Our target is the acyl-coenzyme A thioesterase THEM4, from Gammaproteobacteria.

The target sequence: MLDSSANRCFVCGPGNDRGLGIPFRLDDDVCRAEFTPTESYAGYDGVVHGGILFCLLDDVMANWLYLQGKRCFTARAEVRYRQPLPVGTPVRMEGRLLRRKGRVAVIEGKVFRQDNDDVVVEATGSFMLDR

The starting minibinder: GRFSLPRVPFERPDLPITAFTVVDNRLEIEYKNGNTLSKRFKSPREAVEAVRSVIEDVGRYASPEQQADVEEMIRVVDEALARAEQ

Co-folded model of the target and the binder:
Amino acid sequence: MLDSSANRCFVCGPGNDRGLGIPFRLDDDVCRAEFTPTESYAGYDGVVHGGILFCLLDDVMANWLYLQGKRCFTARAEVRYRQPLPVGTPVRMEGRLLRRKGRVAVIEGKVFRQDNDDVVVEATGSFMLDR
Amino acid sequence: GRFSLPRVPFERPDLPITAFTVVDNRLEIEYKNGNTLSKRFKSPREAVEAVRSVIEDVGRYASPEQQADVEEMIRVVDEALARAEQ
């Protein structure tokens, strides 16, 4: 397979100097990270681009597996955008396993505003494990 | 009685795992990109077996140049398991 770490990952890759550089942690059964999107990540002026929010979701869900040594790829995701996120608003994100059947893991991701704990965006992703 | 596996550093920056430790039933792993795992298991033995499993899974993707480091990590874990069973 690769040289096949996530070294160049846009979200968490330490070798991507154009990336977000977000460190992730798995605390018991919850994958967590924090991020404060700047103006560089805007869609409309002052509002964070929805694609950036999905990158955060995809990575917090995939890292639930990756931090346990599993390699996977996203097979499917369903995303709900609950509210717009103003630029400069700190968020935290969580990823949790919902179920696993064979080589498919279904993982839930959520991004919260840190200031009031509102959910900004959430997703359910199906991930195909290499084994 | 209290079980611990001391922090085991690996200073090869081309491996994803740079250190791991077990204290009682909690496994902690550090990755080279700053990511971490901290997870509680039912027993210290299960925590050590879990780190062995993570190292084996990481080793499946390791380059030929990295295989000696993977083998060394496995030896360290197996020695710790043997000591814990005394």
């Amino acid at each position: 397979m690769l040289d096949s770490s996530a070294n160049r990952c846009f979200v968490c890759g330490p070798g991507n100097d154009r990336g977000l550089g977000i460190p992730f942690r798995l605390d018991d059964d919850v994958c967590r990270a924090e991020f404060t999107p700047t103006e560089s990540y805007a869609g409309y002026d002052g509002v964070v681009h929805g694609g950036i929010l999905f990158c955060l979701l995809d990575d917090v869900m995939a890292n639930w597996l990756y931090l346990q040594g599993k390699r996977c790829f996203t097979a499917r995701a369903e995303v709900r955008y609950r509210q717009p996120l103003p630029v400069g608003t700190p968020v935290r994100m969580e990823g949790r396993l919902l179920r696993r059947k064979g080589r498919v893991a279904v993982i839930e991701g959520k991004v919260f505003r840190q200031d009031n704990d509102d959910v900004v965006v959430e997703a359910t992703g199906s991930f195909m494990l290499d084994r | 009685g209290r079980f611990s596996l001391p922090r085991v550093p690996f200073e090869r920056p081309d491996l994803p795992i740079t250190a791991f430790t077990v204290v009682d039933n909690r496994l902690e792993i550090e990755y080279k990109n700053g990511n971490t795992l901290s997870k509680r298991f039912k027993s210290p033995r299960e925590a050590v077996e879990a780190v062995r499993s993570v190292i084996e899974d990481v080793g499946r993707y390791a380059s030929p140049e990295q295989q000696a480091d993977v083998e060394e990590m496995i030896r360290v874990v197996d020695e710790a398991l043997a000591r814990a069973e005394q």

Every structure and effect here comes from a computed prediction of the interface, not from measurement.

Round one tries L37W on the starting design, our first parent. L37 sits in the binder's third strand and rests against the target's L26 and Q68. The result is a large predicted loss. The variant has no reliable placement on the target, perhaps because tryptophan's double ring is too big for the space leucine fills.

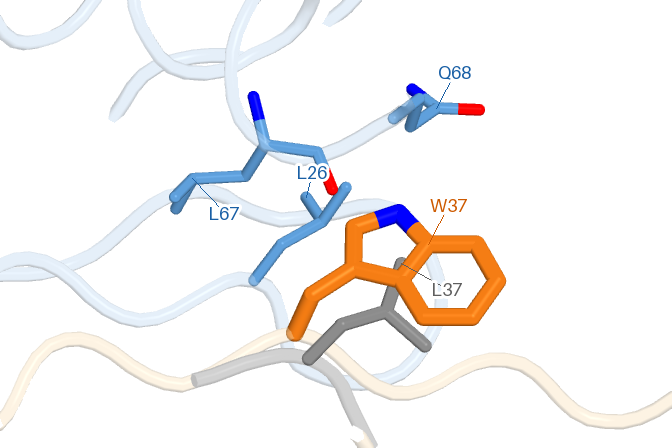
L37W beside target L26, L67 and Q68, with the old side chain in gray, the new one in orange and target residues in blue. These views use one predicted model apiece and draw its polar contacts as dashes; the discussion ignores those that don't recur across predictions.

Round two moves next door, to T36I. The backbone of T36 hydrogen-bonds to the backbone of target F24 and L26, pairing strand with strand. We get a predicted loss, and the binding pose becomes uncertain. Isoleucine has the same backbone groups and generally suits a strand, so these contacts don't explain the result.

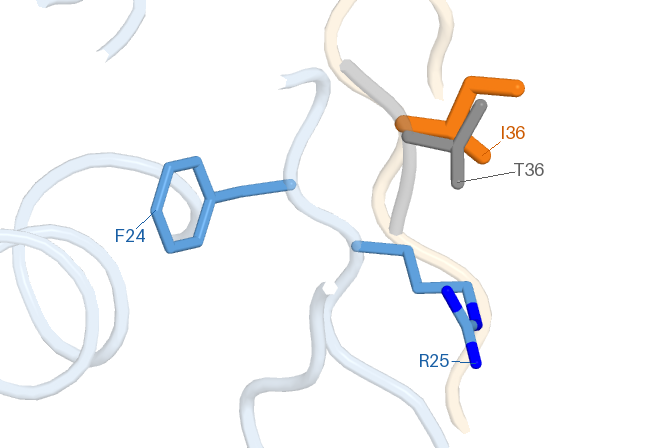
T36I, with target F24 and R25.

In round three, the replacement is Y31A, in the binder's second strand. The tyrosine lies against target L67 and hydrogen-bonds to its backbone. The predicted loss is large, and no dependable complex emerges. Alanine has neither the ring nor the hydroxyl, so it probably gives up both interactions at once.

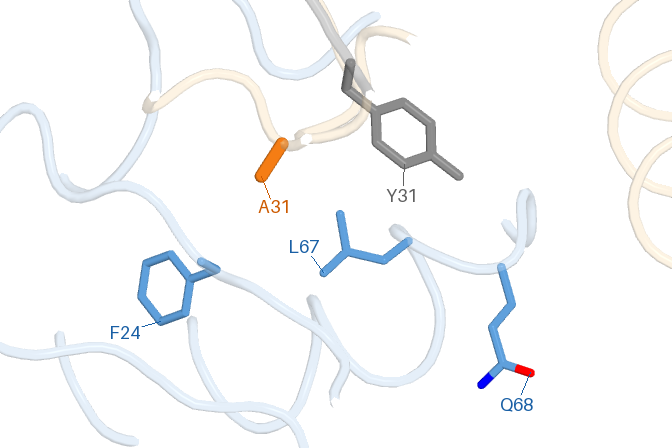
Y31A laid onto the parent's pose, with target F24, L67 and Q68.

Round four combines R26I/N33V. The binder's R26, in the second strand, forms a salt bridge with target D28, while its loop residue N33 touches target P14. Together they bring a large predicted loss, with no trustworthy pose. Removing the charge pair may matter, as may putting a branched, greasy side chain in the loop, but we can't separate the two.

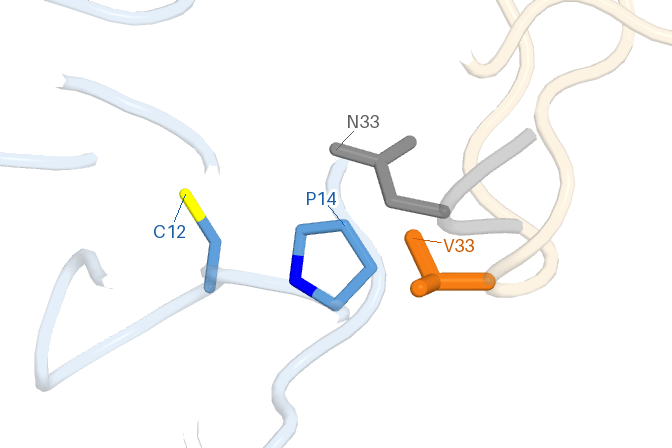
N33V, with target C12 and P14.

Round five takes us to the binder's first helix, with Y61W. Y61 leans on target R71 and hydrogen-bonds to target D130. The prediction is essentially unchanged, and we keep the parent. Tryptophan still meets R71 and now reaches target S4, but the hydrogen bond is gone. The added packing may offset the missing bond.

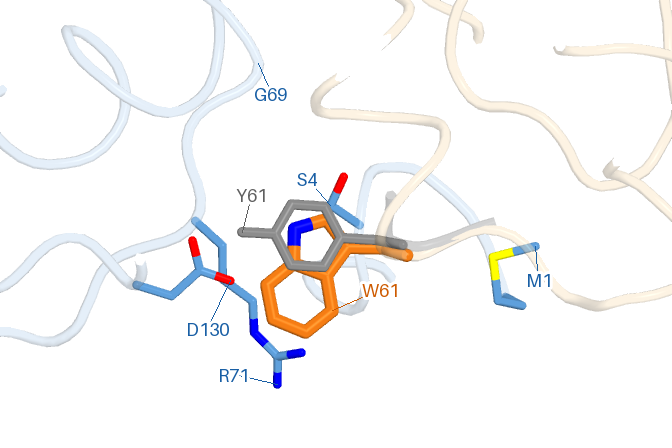
Y61W, with target S4, R71 and D130 among its neighbours.

For round six we have L37Q, again replacing the leucine that meets target L26 and Q68. A large predicted loss follows, and the binder can't be placed with confidence. Glutamine is near leucine in size, which suggests that this position also needs to be nonpolar.

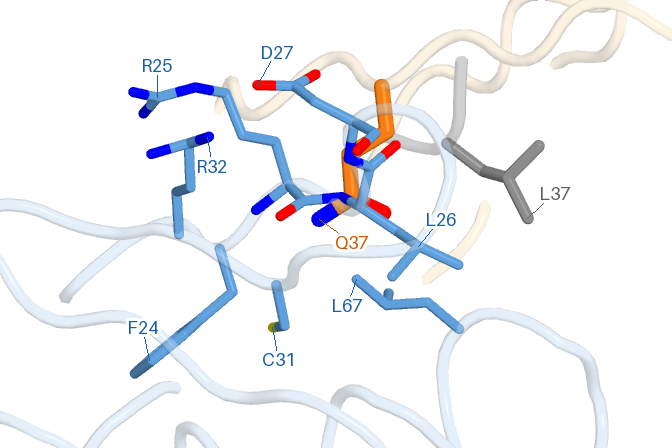
L37Q laid onto the parent's pose, near target F24, L26 and L67.

Round seven is V54E. This valine, in the binder's first helix, sits against target Q68. Here the prediction shows a large loss. There is no reliable pose to inspect, but a longer, charged side chain would plausibly be hard to fit and to keep hydrated where the helix meets the target.

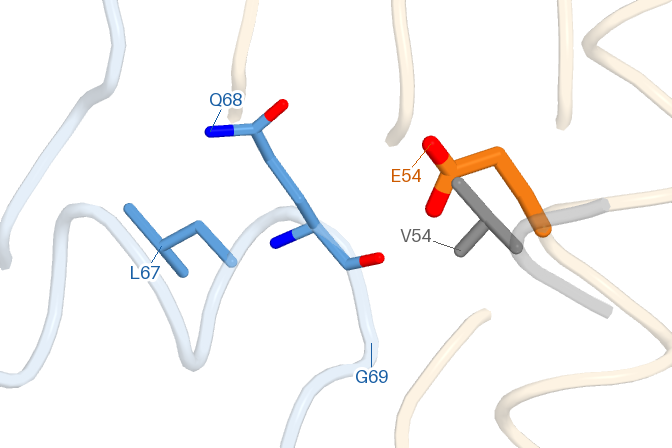
V54E laid onto the parent's pose, with target L67, Q68 and G69.

Round eight tries N35Y, in the binder's third strand. N35 hydrogen-bonds to the backbone of target F24 and nestles against both F24 and L67. The outcome is a large predicted loss, leaving the arrangement of the two chains in doubt. Those hydrophobic neighbours might seem to invite an aromatic ring, but there is probably too little room for one.

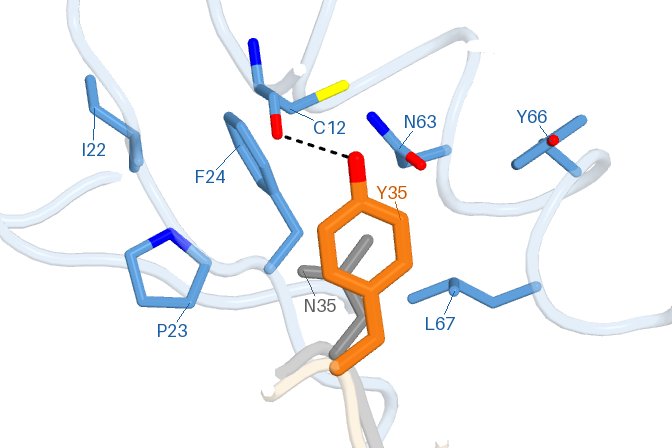
N35Y, with target F24, N63, Y66 and L67 among its neighbours.

With L37D, round nine puts a short, acidic side chain where leucine contacts target L26 and Q68. It gives a large predicted loss and no settled pose. The likely cost is stripping water from a charge beside the target's L26, which offers nothing in return. Aspartate is also a poor strand former.

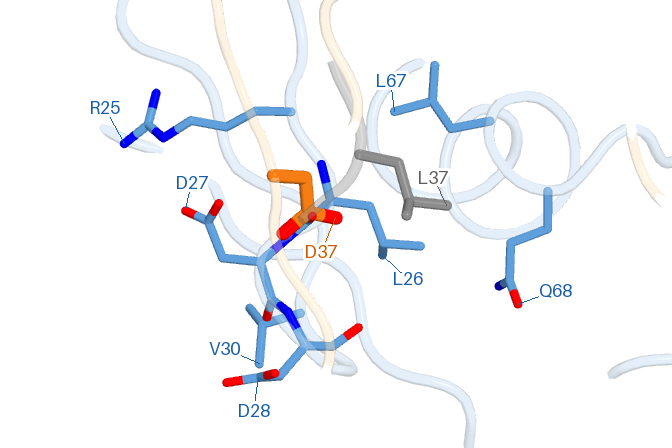
L37D laid onto the parent's pose, near target L26, D27, D28 and Q68.

Round ten, L37H, offers the same two target residues, L26 and Q68, a polar ring in place of leucine. Again the predicted loss is large and the placement uncertain. Taken together, the replacements at binder position 37 suggest a site that wants both leucine's greasiness and its moderate size.

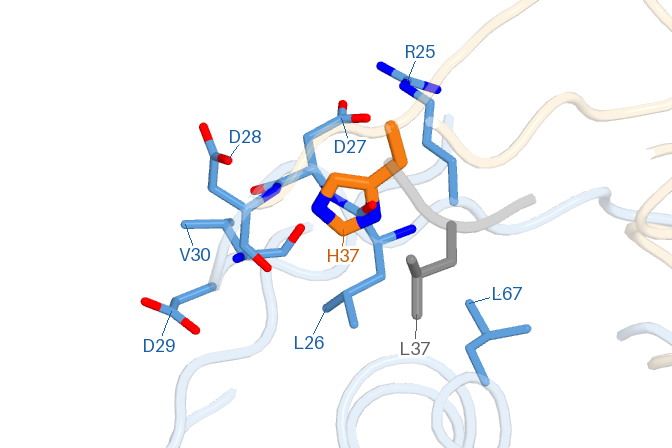
L37H laid onto the parent's pose, near target L26, D27 and L67.

Round eleven is D14G, in a binder loop where the aspartate has no lasting contact with the target. This is a predicted gain, and D14G joins the parent. The glycine only grazes target D3, so direct contact explains little. Removing a negative charge near D3 may ease repulsion, or glycine may let the loop settle differently.

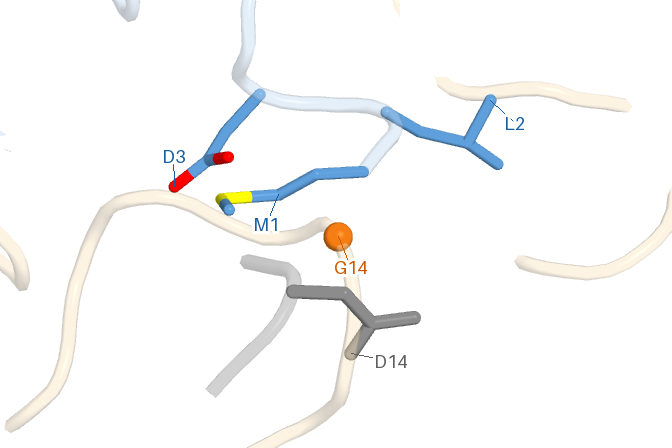
D14G, with target M1, L2 and D3.

On that new parent, round twelve tries P16A/Q66R. The binder's loop residue P16 rests on target D3, while its Q66, in the second helix, has no consistent partner on the target. We see a large predicted loss, without a credible pose. Losing proline's rigidity and packing is a plausible cause, but the arginine could also contribute.

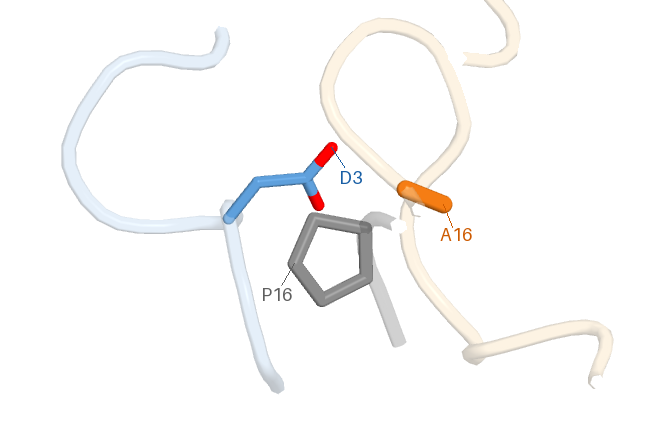
P16A, with target D3.

Round thirteen, N35G, removes the side chain that hydrogen-bonds to the target's F24 backbone and contacts its F24 and L67. A predicted gain results, and we carry N35G forward. Glycine only brushes those two residues. Nearby, binder N33 leaves target P14 to hydrogen-bond with target N63 and lie against target Y66. Binder R26 loses its salt bridge to target D28, and binder D57 its contact with target G69. Recall the loss with tyrosine here: both results fit a cramped spot where less bulk lets the neighbouring loop adjust.

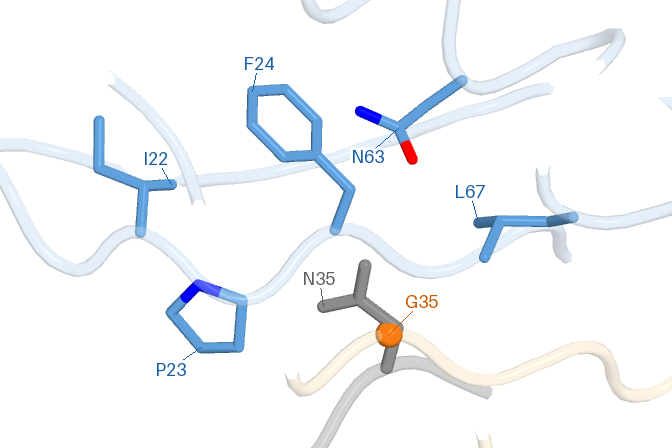
N35G, near target F24, N63 and L67.

In round fourteen we try A50F, at a position in the binder's first helix that makes no regular contact with the target. There is no clear predicted gain or loss, so the parent stands. The new ring just skims target Q68, apparently too lightly to matter.

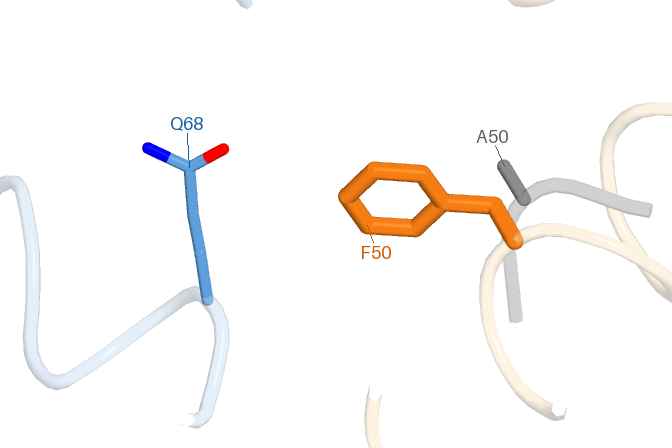
A50F, with target Q68.

Round fifteen pairs two replacements in that helix, A50F/V58L. In the parent, A50 has no steady partner and V58 only grazes target G69. The prediction stays about level, and neither replacement is kept. F50 now presses on target Q68 and L58 on target G69. Binder R26 regains its salt bridge to target D28, and binder Y61 its hydrogen bond to target D130, but binder N33 lets go of target N63 and Y66. These shifts may simply cancel.

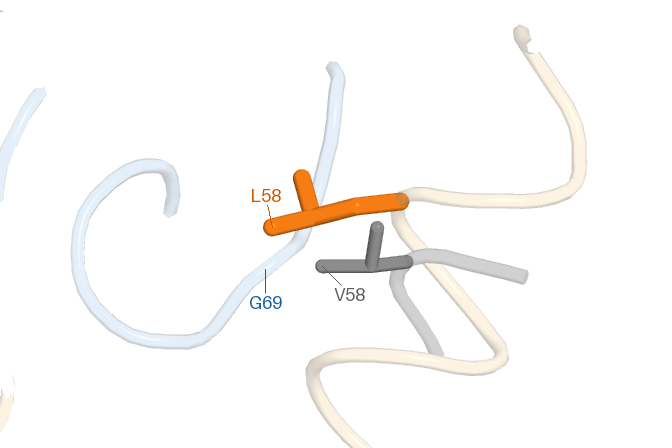
V58L, with target G69.

Round sixteen is K32P/V58L. The binder's loop residue K32 forms a salt bridge with target D3, and V58 has its light touch on target G69. The pair yields a predicted gain, and both are kept. P32 gives up the salt bridge and rests on target S5, while L58 fits against target Y66, G69 and R71. Binder R26 recovers its bridge to target D28, binder K39 hydrogen-bonds to target Q68, and binder V54 reaches target G69, though binder N33 loses target Y66. Proline may steady the loop while leucine fills space beside the helix. Neither is tested alone, so the credit belongs to the pair.

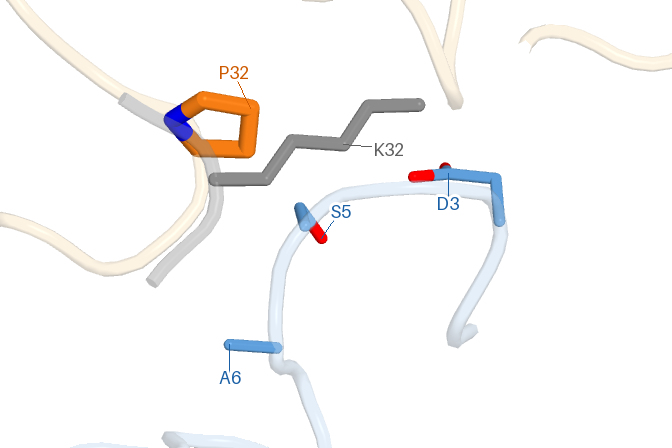
K32P, with target D3, S5 and A6.

The best design of the series carries D14G/K32P/N35G/V58L, a large predicted gain over the start, with a confidently modelled interface.

Its sequence: GRFSLPRVPFERPGLPITAFTVVDNRLEIEYPNGGTLSKRFKSPREAVEAVRSVIEDLGRYASPEQQADVEEMIRVVDEALARAEQ

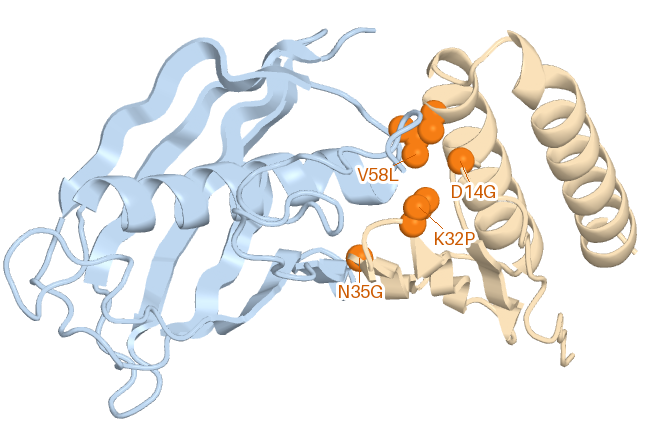
The final complex, with the target in pale blue, the binder in pale orange and the side chains that differ from the start as orange spheres.

So what does this target want? The predictions favor a binder strand whose backbone, at T36, S38 and R40, hydrogen-bonds along target F24, L26 and D28. They favor leucine at binder position 37 against target L26, and tyrosine at 31 against target L67. From the binder's helix, they favor a compact nonpolar residue at 54, and accept either tyrosine or tryptophan at 61. Around this core, the modelled charges are complementary: binder R26, K39 and D57 pair with target D28, D29 and K70, respectively.

The predictions also favor glycine at binder positions 14 and 35, and proline at 32 together with leucine at 58. They argue against bulk at 35, isoleucine at 36, polar or oversized side chains at 37, alanine at 31 and a negative charge at 54, as well as the pairs R26I/N33V and P16A/Q66R.